# Shaping a minibinder for the strand and helix of a DUF922 protein

How can one small protein satisfy both the polar backbone of a strand and the oily side chains beside it? This site, on a DUF922 domain-containing protein from an unclassified Hymenobacter, offers backbone groups that need well-aligned hydrogen-bond partners, alongside a hydrophobic helix face and loops of mixed character. The binder has 74 residues, and every mutation is made in it. All structures and binding effects here come from computation, and none is measured.

Target sequence: MAALTSANIDVQVGCKDFVFSSQVQAVFMPTESWVREATKASPELLRHEQLHFDITELYARRMRQKLSQTQFDCQHLQPKFQNLTKAMFSEWQREEARYDQATNHGLNKPQQQLWETQVQQKLAQLEQFALAQ

Starting binder: NLIIANALINMLEVLRRFGIRVPDADHEPEGEYVTIRFTLADGSVVAVRVTEREARELVRDPRRLRAFMREALQ

Modelled complex:
């Protein structure tokens, strides 16, 4: 069973003096049912859930990278903005599905560790696109 | 929220097609609604309040979106 993942990618946009800006954030939005299940969860399940958020952050960084490499005009944002964000969200959703399938929702310990290592390496490669804290 | 971001961007395109210049635009959550605000070149402000569901419907229906924006300008 897929864990009740509560991570999402939030996208905010705006214009200031015709200059386009965007903010992309991985956000954690747990439900009450998620909280109940998390308090009962094994360490293995919790590691699996943590990596869902790490993958979400990875794709937030990838989206920030792609948006920073693309010139947007506040008066001609479509279809370019829509095409870009749809592609990135689709890539994120596919990667989430591959993760759950490859790890059998966290129960395949060797695969879980492999994914953890690979995601951490990919996050490190995109550290310049992390949000300042 | 990508749904709201897409709505704002599509609304900007509609306003551009109406010949209206919009130097500033933003959106802000307000409970179950989001306020999308456009500051026009003459300084006036056009604000619309939509739910996420309404925003999704507007993005998927260009004729409805144009009518929605026309009404908001009145």

In the starting model, the binder's first helix lies against the target's Val11, Val13, Leu77, Phe81, Thr85 and Phe89. Binder residues 23 to 27 run alongside the target's Gln12 to Phe18. Each mutant is made from the best design so far and compared with it.

## The binder's loops and second strand

Does p.Arg21Tyr make the binder stick better to the target?

Prediction: No, it makes binding much worse. The binder's Arg21, in a loop, rests against the target's Phe18, whereas the tyrosine mutant cannot be placed on the target with confidence. Arginine's long, flexible chain and flat, charged tip may suit that ring better than a stiffer aromatic partner does. Arg21 stays.

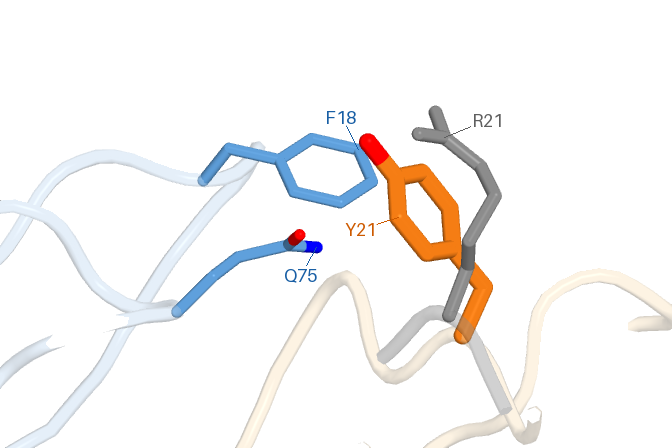
Close-up of p.Arg21Tyr near the target's Phe18 and Gln75, with the old side chain gray, the new one orange and target residues blue. Only one of the repeated predictions is pictured each time, with dashes for its possible hydrogen bonds; the text counts only contacts that most of the models share.

What happens to binding in the p.Val34Ser mutant?

Prediction: It likely goes up, and this becomes the best design so far. Neither valine nor serine at this position in the binder's second strand makes steady contact with the target. Elsewhere, the binder's Leu2 gains contact with the target's Phe81, while its Asn10 loses a hydrogen bond to the target's Gln78. The effect seems indirect, and these contacts do not fully explain it.

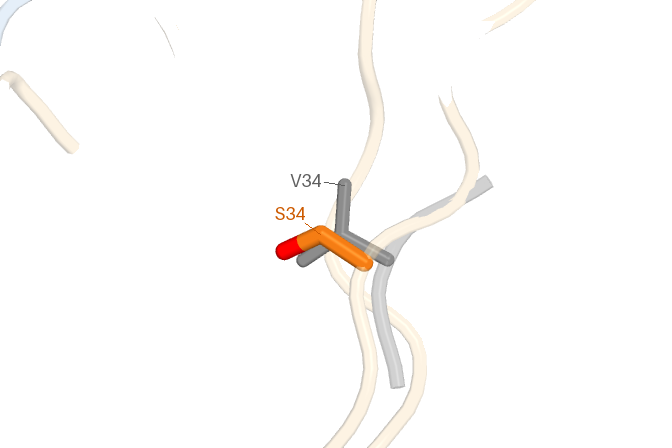
Close-up of p.Val34Ser, with no target residue near enough to be drawn.

Is there any binding penalty from p.Ala41Asp?

Prediction: None; it is a bonus, and Asp41 is carried forward with Ser34. Alanine in this binder loop has no lasting contact with the target, and aspartate only grazes the target's Phe18. So light a touch hardly accounts for the gain, which might instead reflect the added charge or a steadier loop.

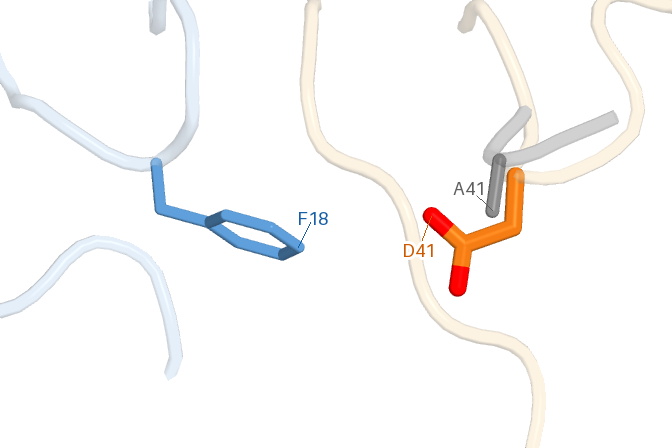
Close-up of p.Ala41Asp with the target's Phe18.

## Along the target's strand

Is the interaction with the target likely to be reinforced by p.Asn1Tyr?

Prediction: No, it is likely undermined, so Asn1 remains. The backbone of the binder's Asn1 hydrogen-bonds to the target's Asp10 and to the backbone of its Val11. Tyrosine gives up these bonds and leans on the target's Asn8 and Met29, while the binder's Ile9 loses contact with the target's Val13. The ring may pull the chain end away from its polar anchor.

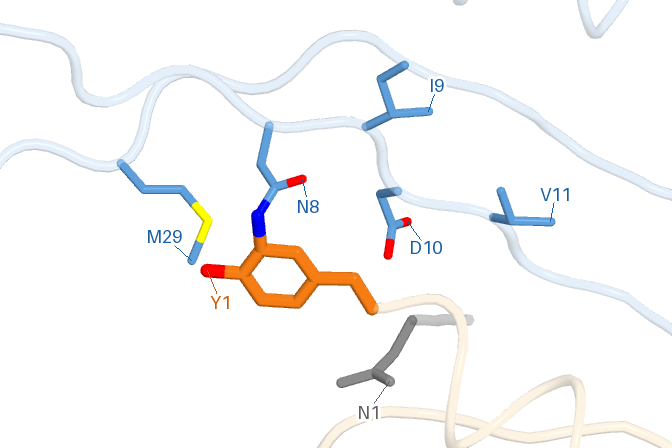
Close-up of p.Asn1Tyr with the target's Asn8, Ile9, Asp10, Val11 and Met29.

Does the p.Leu8Ile mutant bind less well than the best design so far?

Prediction: Yes, far less well, and it is set aside. Both residues touch the target's Val13 from the binder's first helix. With isoleucine, however, the binder's His27 loses its contacts with the target's Gln12 and Val13, including a hydrogen bond to the Val13 backbone. Isoleucine branches closer to the main chain, which may disturb how the binder's helix and strand sit together.

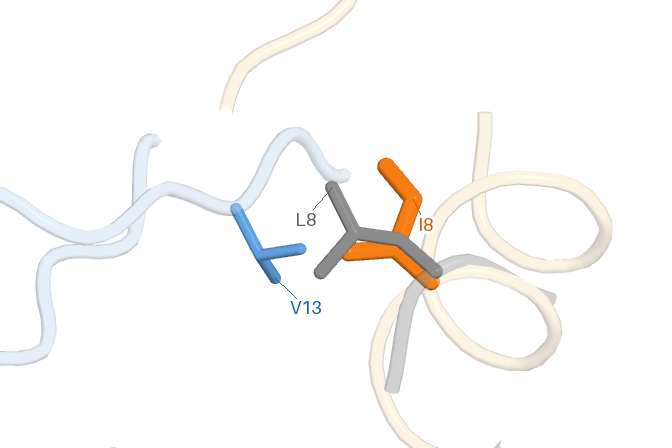
Close-up of p.Leu8Ile with the target's Val13.

Does p.His27Tyr help the binder hold on to the target?

Prediction: No, binding stays roughly where it was, and His27 is retained. Histidine, in the binder's first strand, touches the target's Gln12 and Val13 and hydrogen-bonds to the Val13 backbone. Tyrosine keeps the Gln12 contact but bonds to the target's Val11 backbone instead, and the binder's Leu8 loses contact with Val13. Either polar ring appears able to find a backbone partner here.

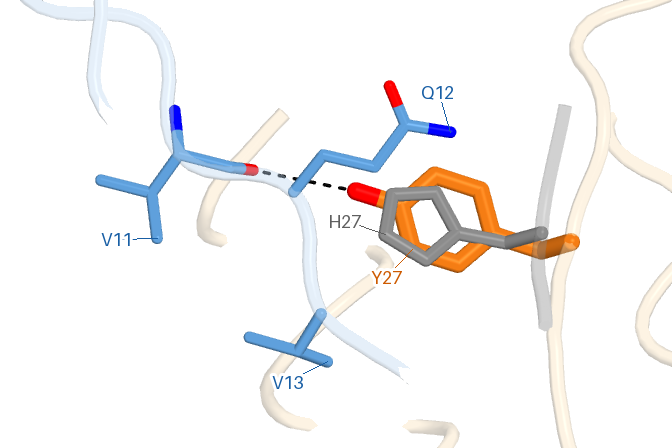
Close-up of p.His27Tyr with the target's Val11, Gln12 and Val13.

## Beside the target's Phe18 and Phe89

What becomes of binding with p.Asp41Asn?

Prediction: It likely goes down, so Asp41 stays. Both versions of this binder loop residue merely brush the target's Phe18, so the contacts give no explanation. Asparagine has nearly the shape of aspartate but no charge. Since neutral alanine also fares worse here, the negative charge may be what helps.

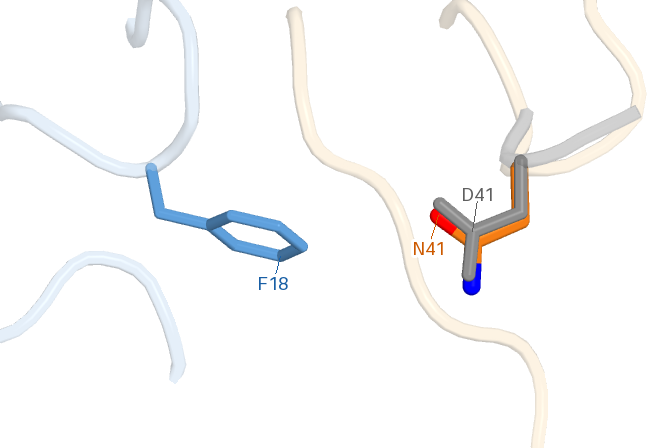
Close-up of p.Asp41Asn with the target's Phe18.

Does p.Leu2Gln carry a binding penalty?

Prediction: Yes, a large one, and the mutation is dropped. Leu2, at the start of the binder's helix, nestles among the target's Val11, Phe81, Thr85 and Phe89. Glutamine keeps only the Phe89 contact, probably because its polar amide suits this largely hydrophobic pocket poorly. New hydrogen bonds, from the binder's Asn6 and Arg16 to the target's Gln78 and His76 respectively, do not compensate.

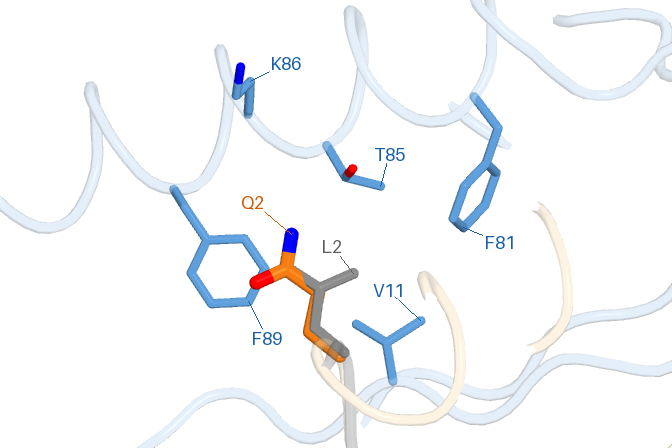
Close-up of p.Leu2Gln with the target's Val11, Phe81, Thr85, Lys86 and Phe89.

## Where the target's strand meets its loops

Is p.Ala25Arg likely to reinforce the interaction?

Prediction: No, it likely undermines it severely. Ala25, in the binder's first strand, pairs backbone to backbone with the target's Cys15. With arginine, no reliable bound arrangement emerges. Strand pairing needs a close approach, which a long, charged side chain may obstruct. Ala25 is kept.

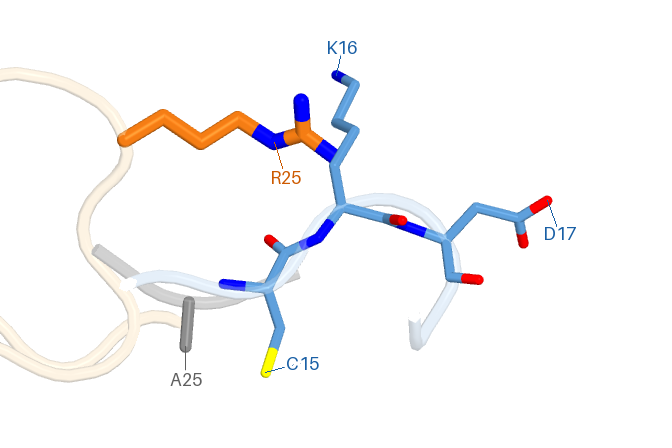
Close-up of p.Ala25Arg laid onto the earlier design's pose, with the target's Cys15, Lys16 and Asp17.

Does the p.Arg16Tyr mutant bind more weakly than the best design so far?

Prediction: Yes, much more weakly, and it goes no further. From the binder's helix, Arg16 hydrogen-bonds to the backbone of the target's Gln75 and lies against its His76. The tyrosine mutant has no dependable position on the target. A rigid ring probably cannot reproduce arginine's reach and bonding geometry at this loop.

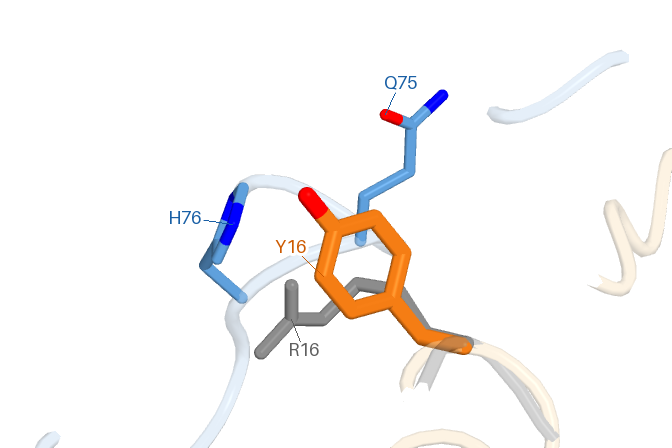
Close-up of p.Arg16Tyr laid onto the earlier design's pose, with the target's Gln75 and His76.

Does the binder stick better with p.Leu8Lys?

Prediction: No, binding becomes far worse, and Leu8 remains. The binder's leucine covers the target's Val13, while the lysine mutant yields no trustworthy complex. Burying a charge against valine is likely costly. Taken with the isoleucine result, this suggests that the position needs both leucine's hydrophobicity and its shape.

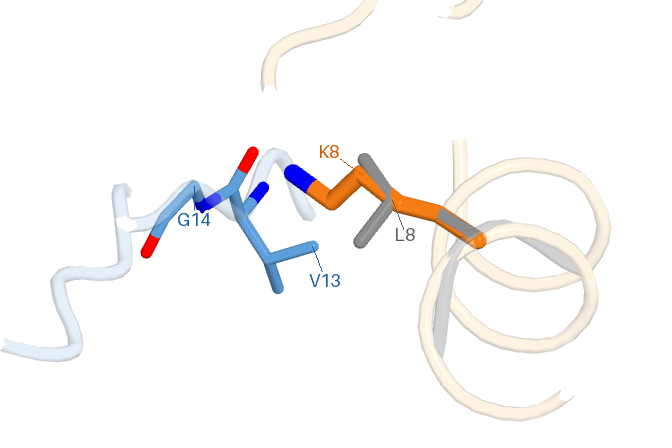
Close-up of p.Leu8Lys laid onto the earlier design's pose, with the target's Val13 and Gly14.

What happens to binding in the p.Arg16Met mutant?

Prediction: It likely falls steeply, so Arg16 stays. Again the model cannot settle on a complex. Methionine is long and flexible, but it cannot donate the hydrogen bond that the binder's arginine gives to the target's Gln75 backbone. As tyrosine also fares badly, arginine's charged, hydrogen-bonding tip seems important.

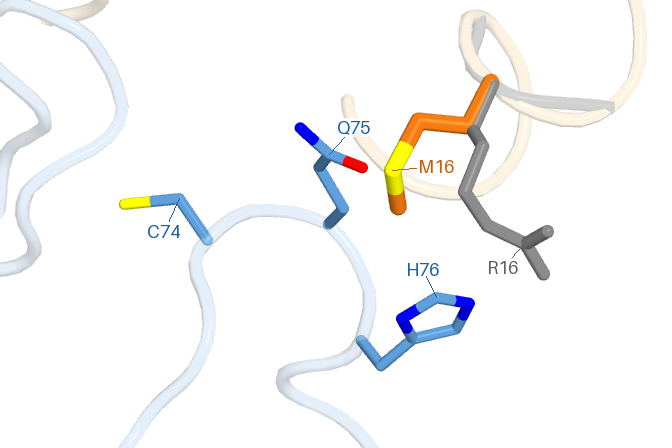
Close-up of p.Arg16Met laid onto the earlier design's pose, with the target's Cys74, Gln75 and His76.

Is there a binding cost to p.Ala25Gln?

Prediction: Yes, a heavy one, and the mutant is discarded. Glutamine preserves alanine's backbone pairing with the target's Cys15 and adds side-chain contact there. The binder's Ala5 and Asn6 gain contact with the target's Phe81, and Asn6 bonds to the target's Gln78, but the binder's Leu8 loses the target's Val13. The extra bulk may shift the binder into a poorer fit despite the added contacts.

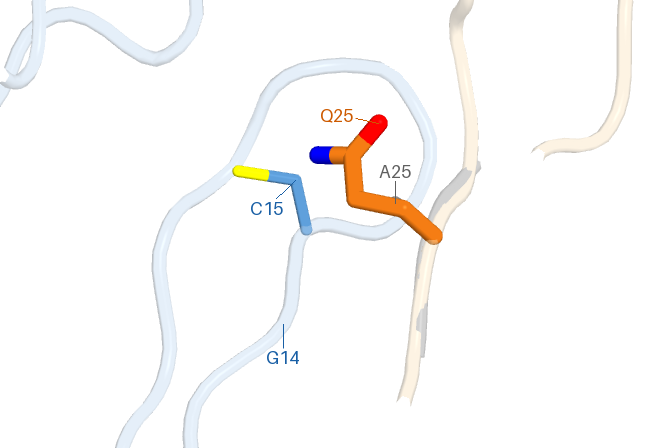
Close-up of p.Ala25Gln with the target's Gly14 and Cys15.

Is the interaction likely to be strengthened by p.Ala25Thr?

Prediction: No, it is likely weakened, though less than with arginine or glutamine. The binder's threonine keeps the pairing with the target's Cys15 and adds a side-chain hydrogen bond to that residue's backbone. Every replacement tried is larger and more polar than alanine, and the smallest costs least, which suggests that space is tight. Ala25 stays.

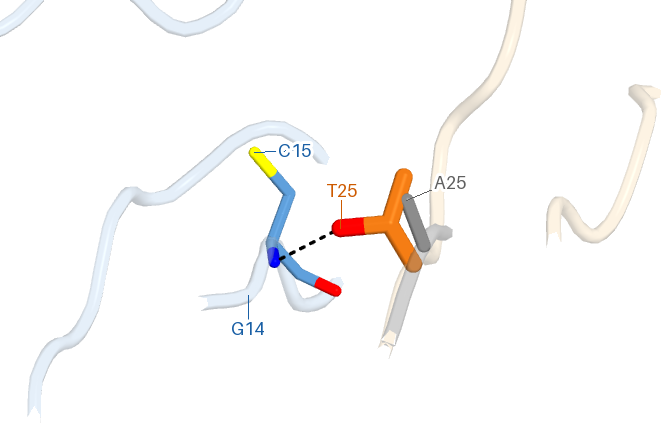
Close-up of p.Ala25Thr with the target's Gly14 and Cys15.

Does p.Leu12Phe leave the binder gripping less well than the best design so far?

Prediction: Yes, far less well, so Leu12 is retained. This binder helix residue only skims the target's Cys15, Cys74 and Leu77. Phenylalanine presses more fully against the cysteines, but the binder's Asp24 now comes close to the target's Asp17. The larger ring may wedge the interface out of position, with repulsion between the aspartates adding to the cost.

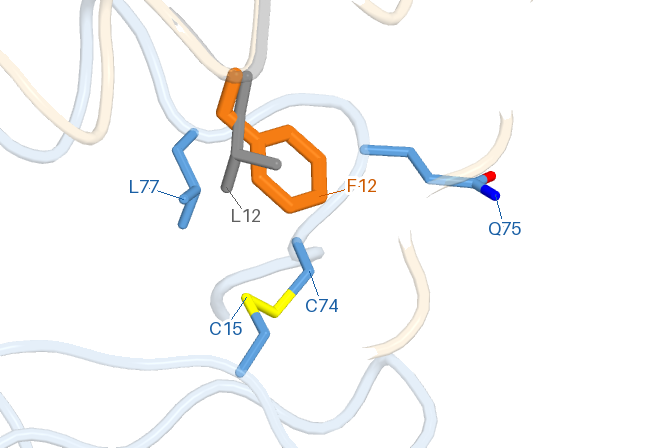
Close-up of p.Leu12Phe with the target's Cys15, Cys74, Gln75 and Leu77.

Does p.Pro23Trp make the binder stick more tightly?

Prediction: No, it makes binding much worse and is not kept. Pro23, in a binder loop, hydrogen-bonds through its backbone to the backbones of the target's Asp17 and Phe18, and sits against the Phe18 side chain. The tryptophan mutant's placement is uncertain. Proline's compact, rigid ring probably holds a loop shape that bulky tryptophan cannot maintain.

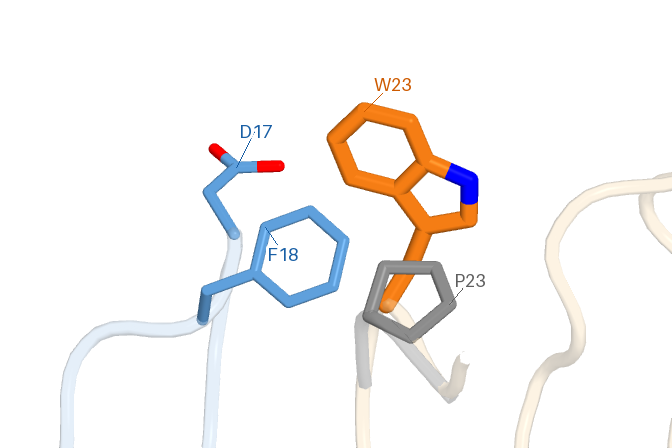
Close-up of p.Pro23Trp with the target's Asp17 and Phe18.

## The binder's first helix

How does binding respond to p.Ala5Leu?

Prediction: It likely drops sharply, and Ala5 remains. The binder's alanine sets its methyl group against the target's Val13, whereas leucine gives no convincing bound structure. Both are hydrophobic, so size is the probable obstacle: leucine may hold the helix away from the target's strand.

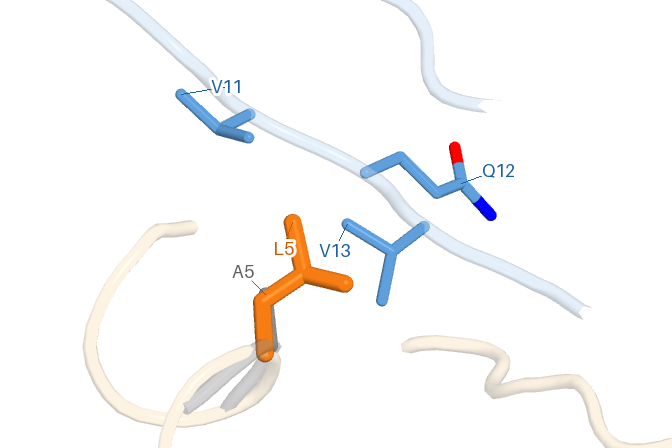
Close-up of p.Ala5Leu laid onto the earlier design's pose, with the target's Val11, Gln12 and Val13.

Is there any binding penalty from p.Asn10Asp?

Prediction: None; it is a bonus, and the mutation is kept. In the best design so far, the binder's Asn10 makes only glancing contact with the target's Gln78. Aspartate forms a hydrogen bond with it, restoring a link lost with p.Val34Ser. A carboxylate is a strong acceptor for a glutamine amide, which plausibly explains the gain.

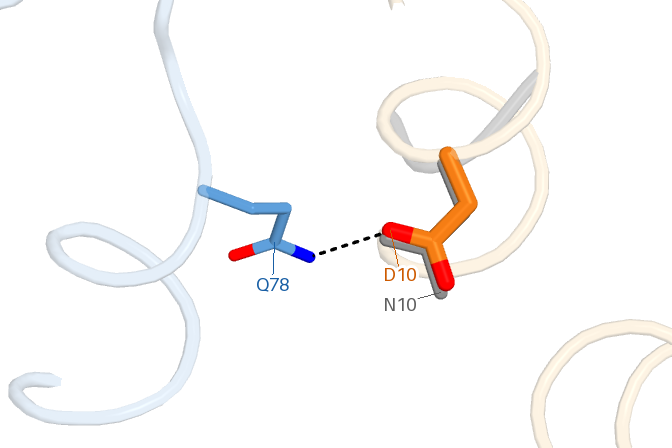
Close-up of p.Asn10Asp with the target's Gln78.

## The whole interface

The best design overall carries p.Asn10Asp+p.Val34Ser+p.Ala41Asp. It is predicted to bind far better than the starting design, and its interface is modelled with confidence.

Final binder: NLIIANALIDMLEVLRRFGIRVPDADHEPEGEYSTIRFTLDDGSVVAVRVTEREARELVRDPRRLRAFMREALQ

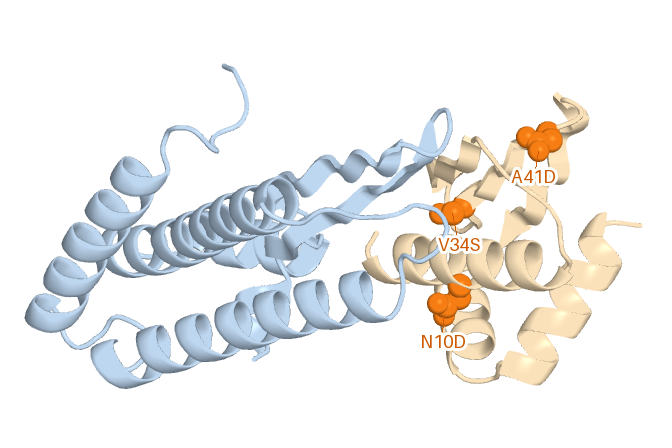
The whole final complex, with the target pale blue, the binder pale orange and side chains that differ from the start as orange spheres.

The predictions favor a closely fitted hydrophobic helix face on the binder: Leu2 in the pocket of the target's Val11, Phe81, Thr85 and Phe89, with small Ala5 and Leu8 over the target's Val13, and nothing as bulky as phenylalanine at binder position 12. The binder's Ile9 also sits in this interface but is untested.

Along the target's strand and adjoining loop, they favor backbone hydrogen bonds from the binder's Asn1, rigid Pro23 and small Ala25, with histidine or tyrosine at position 27. The binder's Arg21 suits the target's Phe18, its Arg16 the target's Gln75 and His76, and its Asp10 the target's Gln78. Ser34 and Asp41 in the binder are also favored, for reasons the contacts leave open.

The models argue against polar or charged side chains at binder positions 2 and 8, isoleucine at 8, extra bulk at 5, 12, 23 and 25, and giving up either interface arginine. At this site, added contacts often come with a worse predicted fit.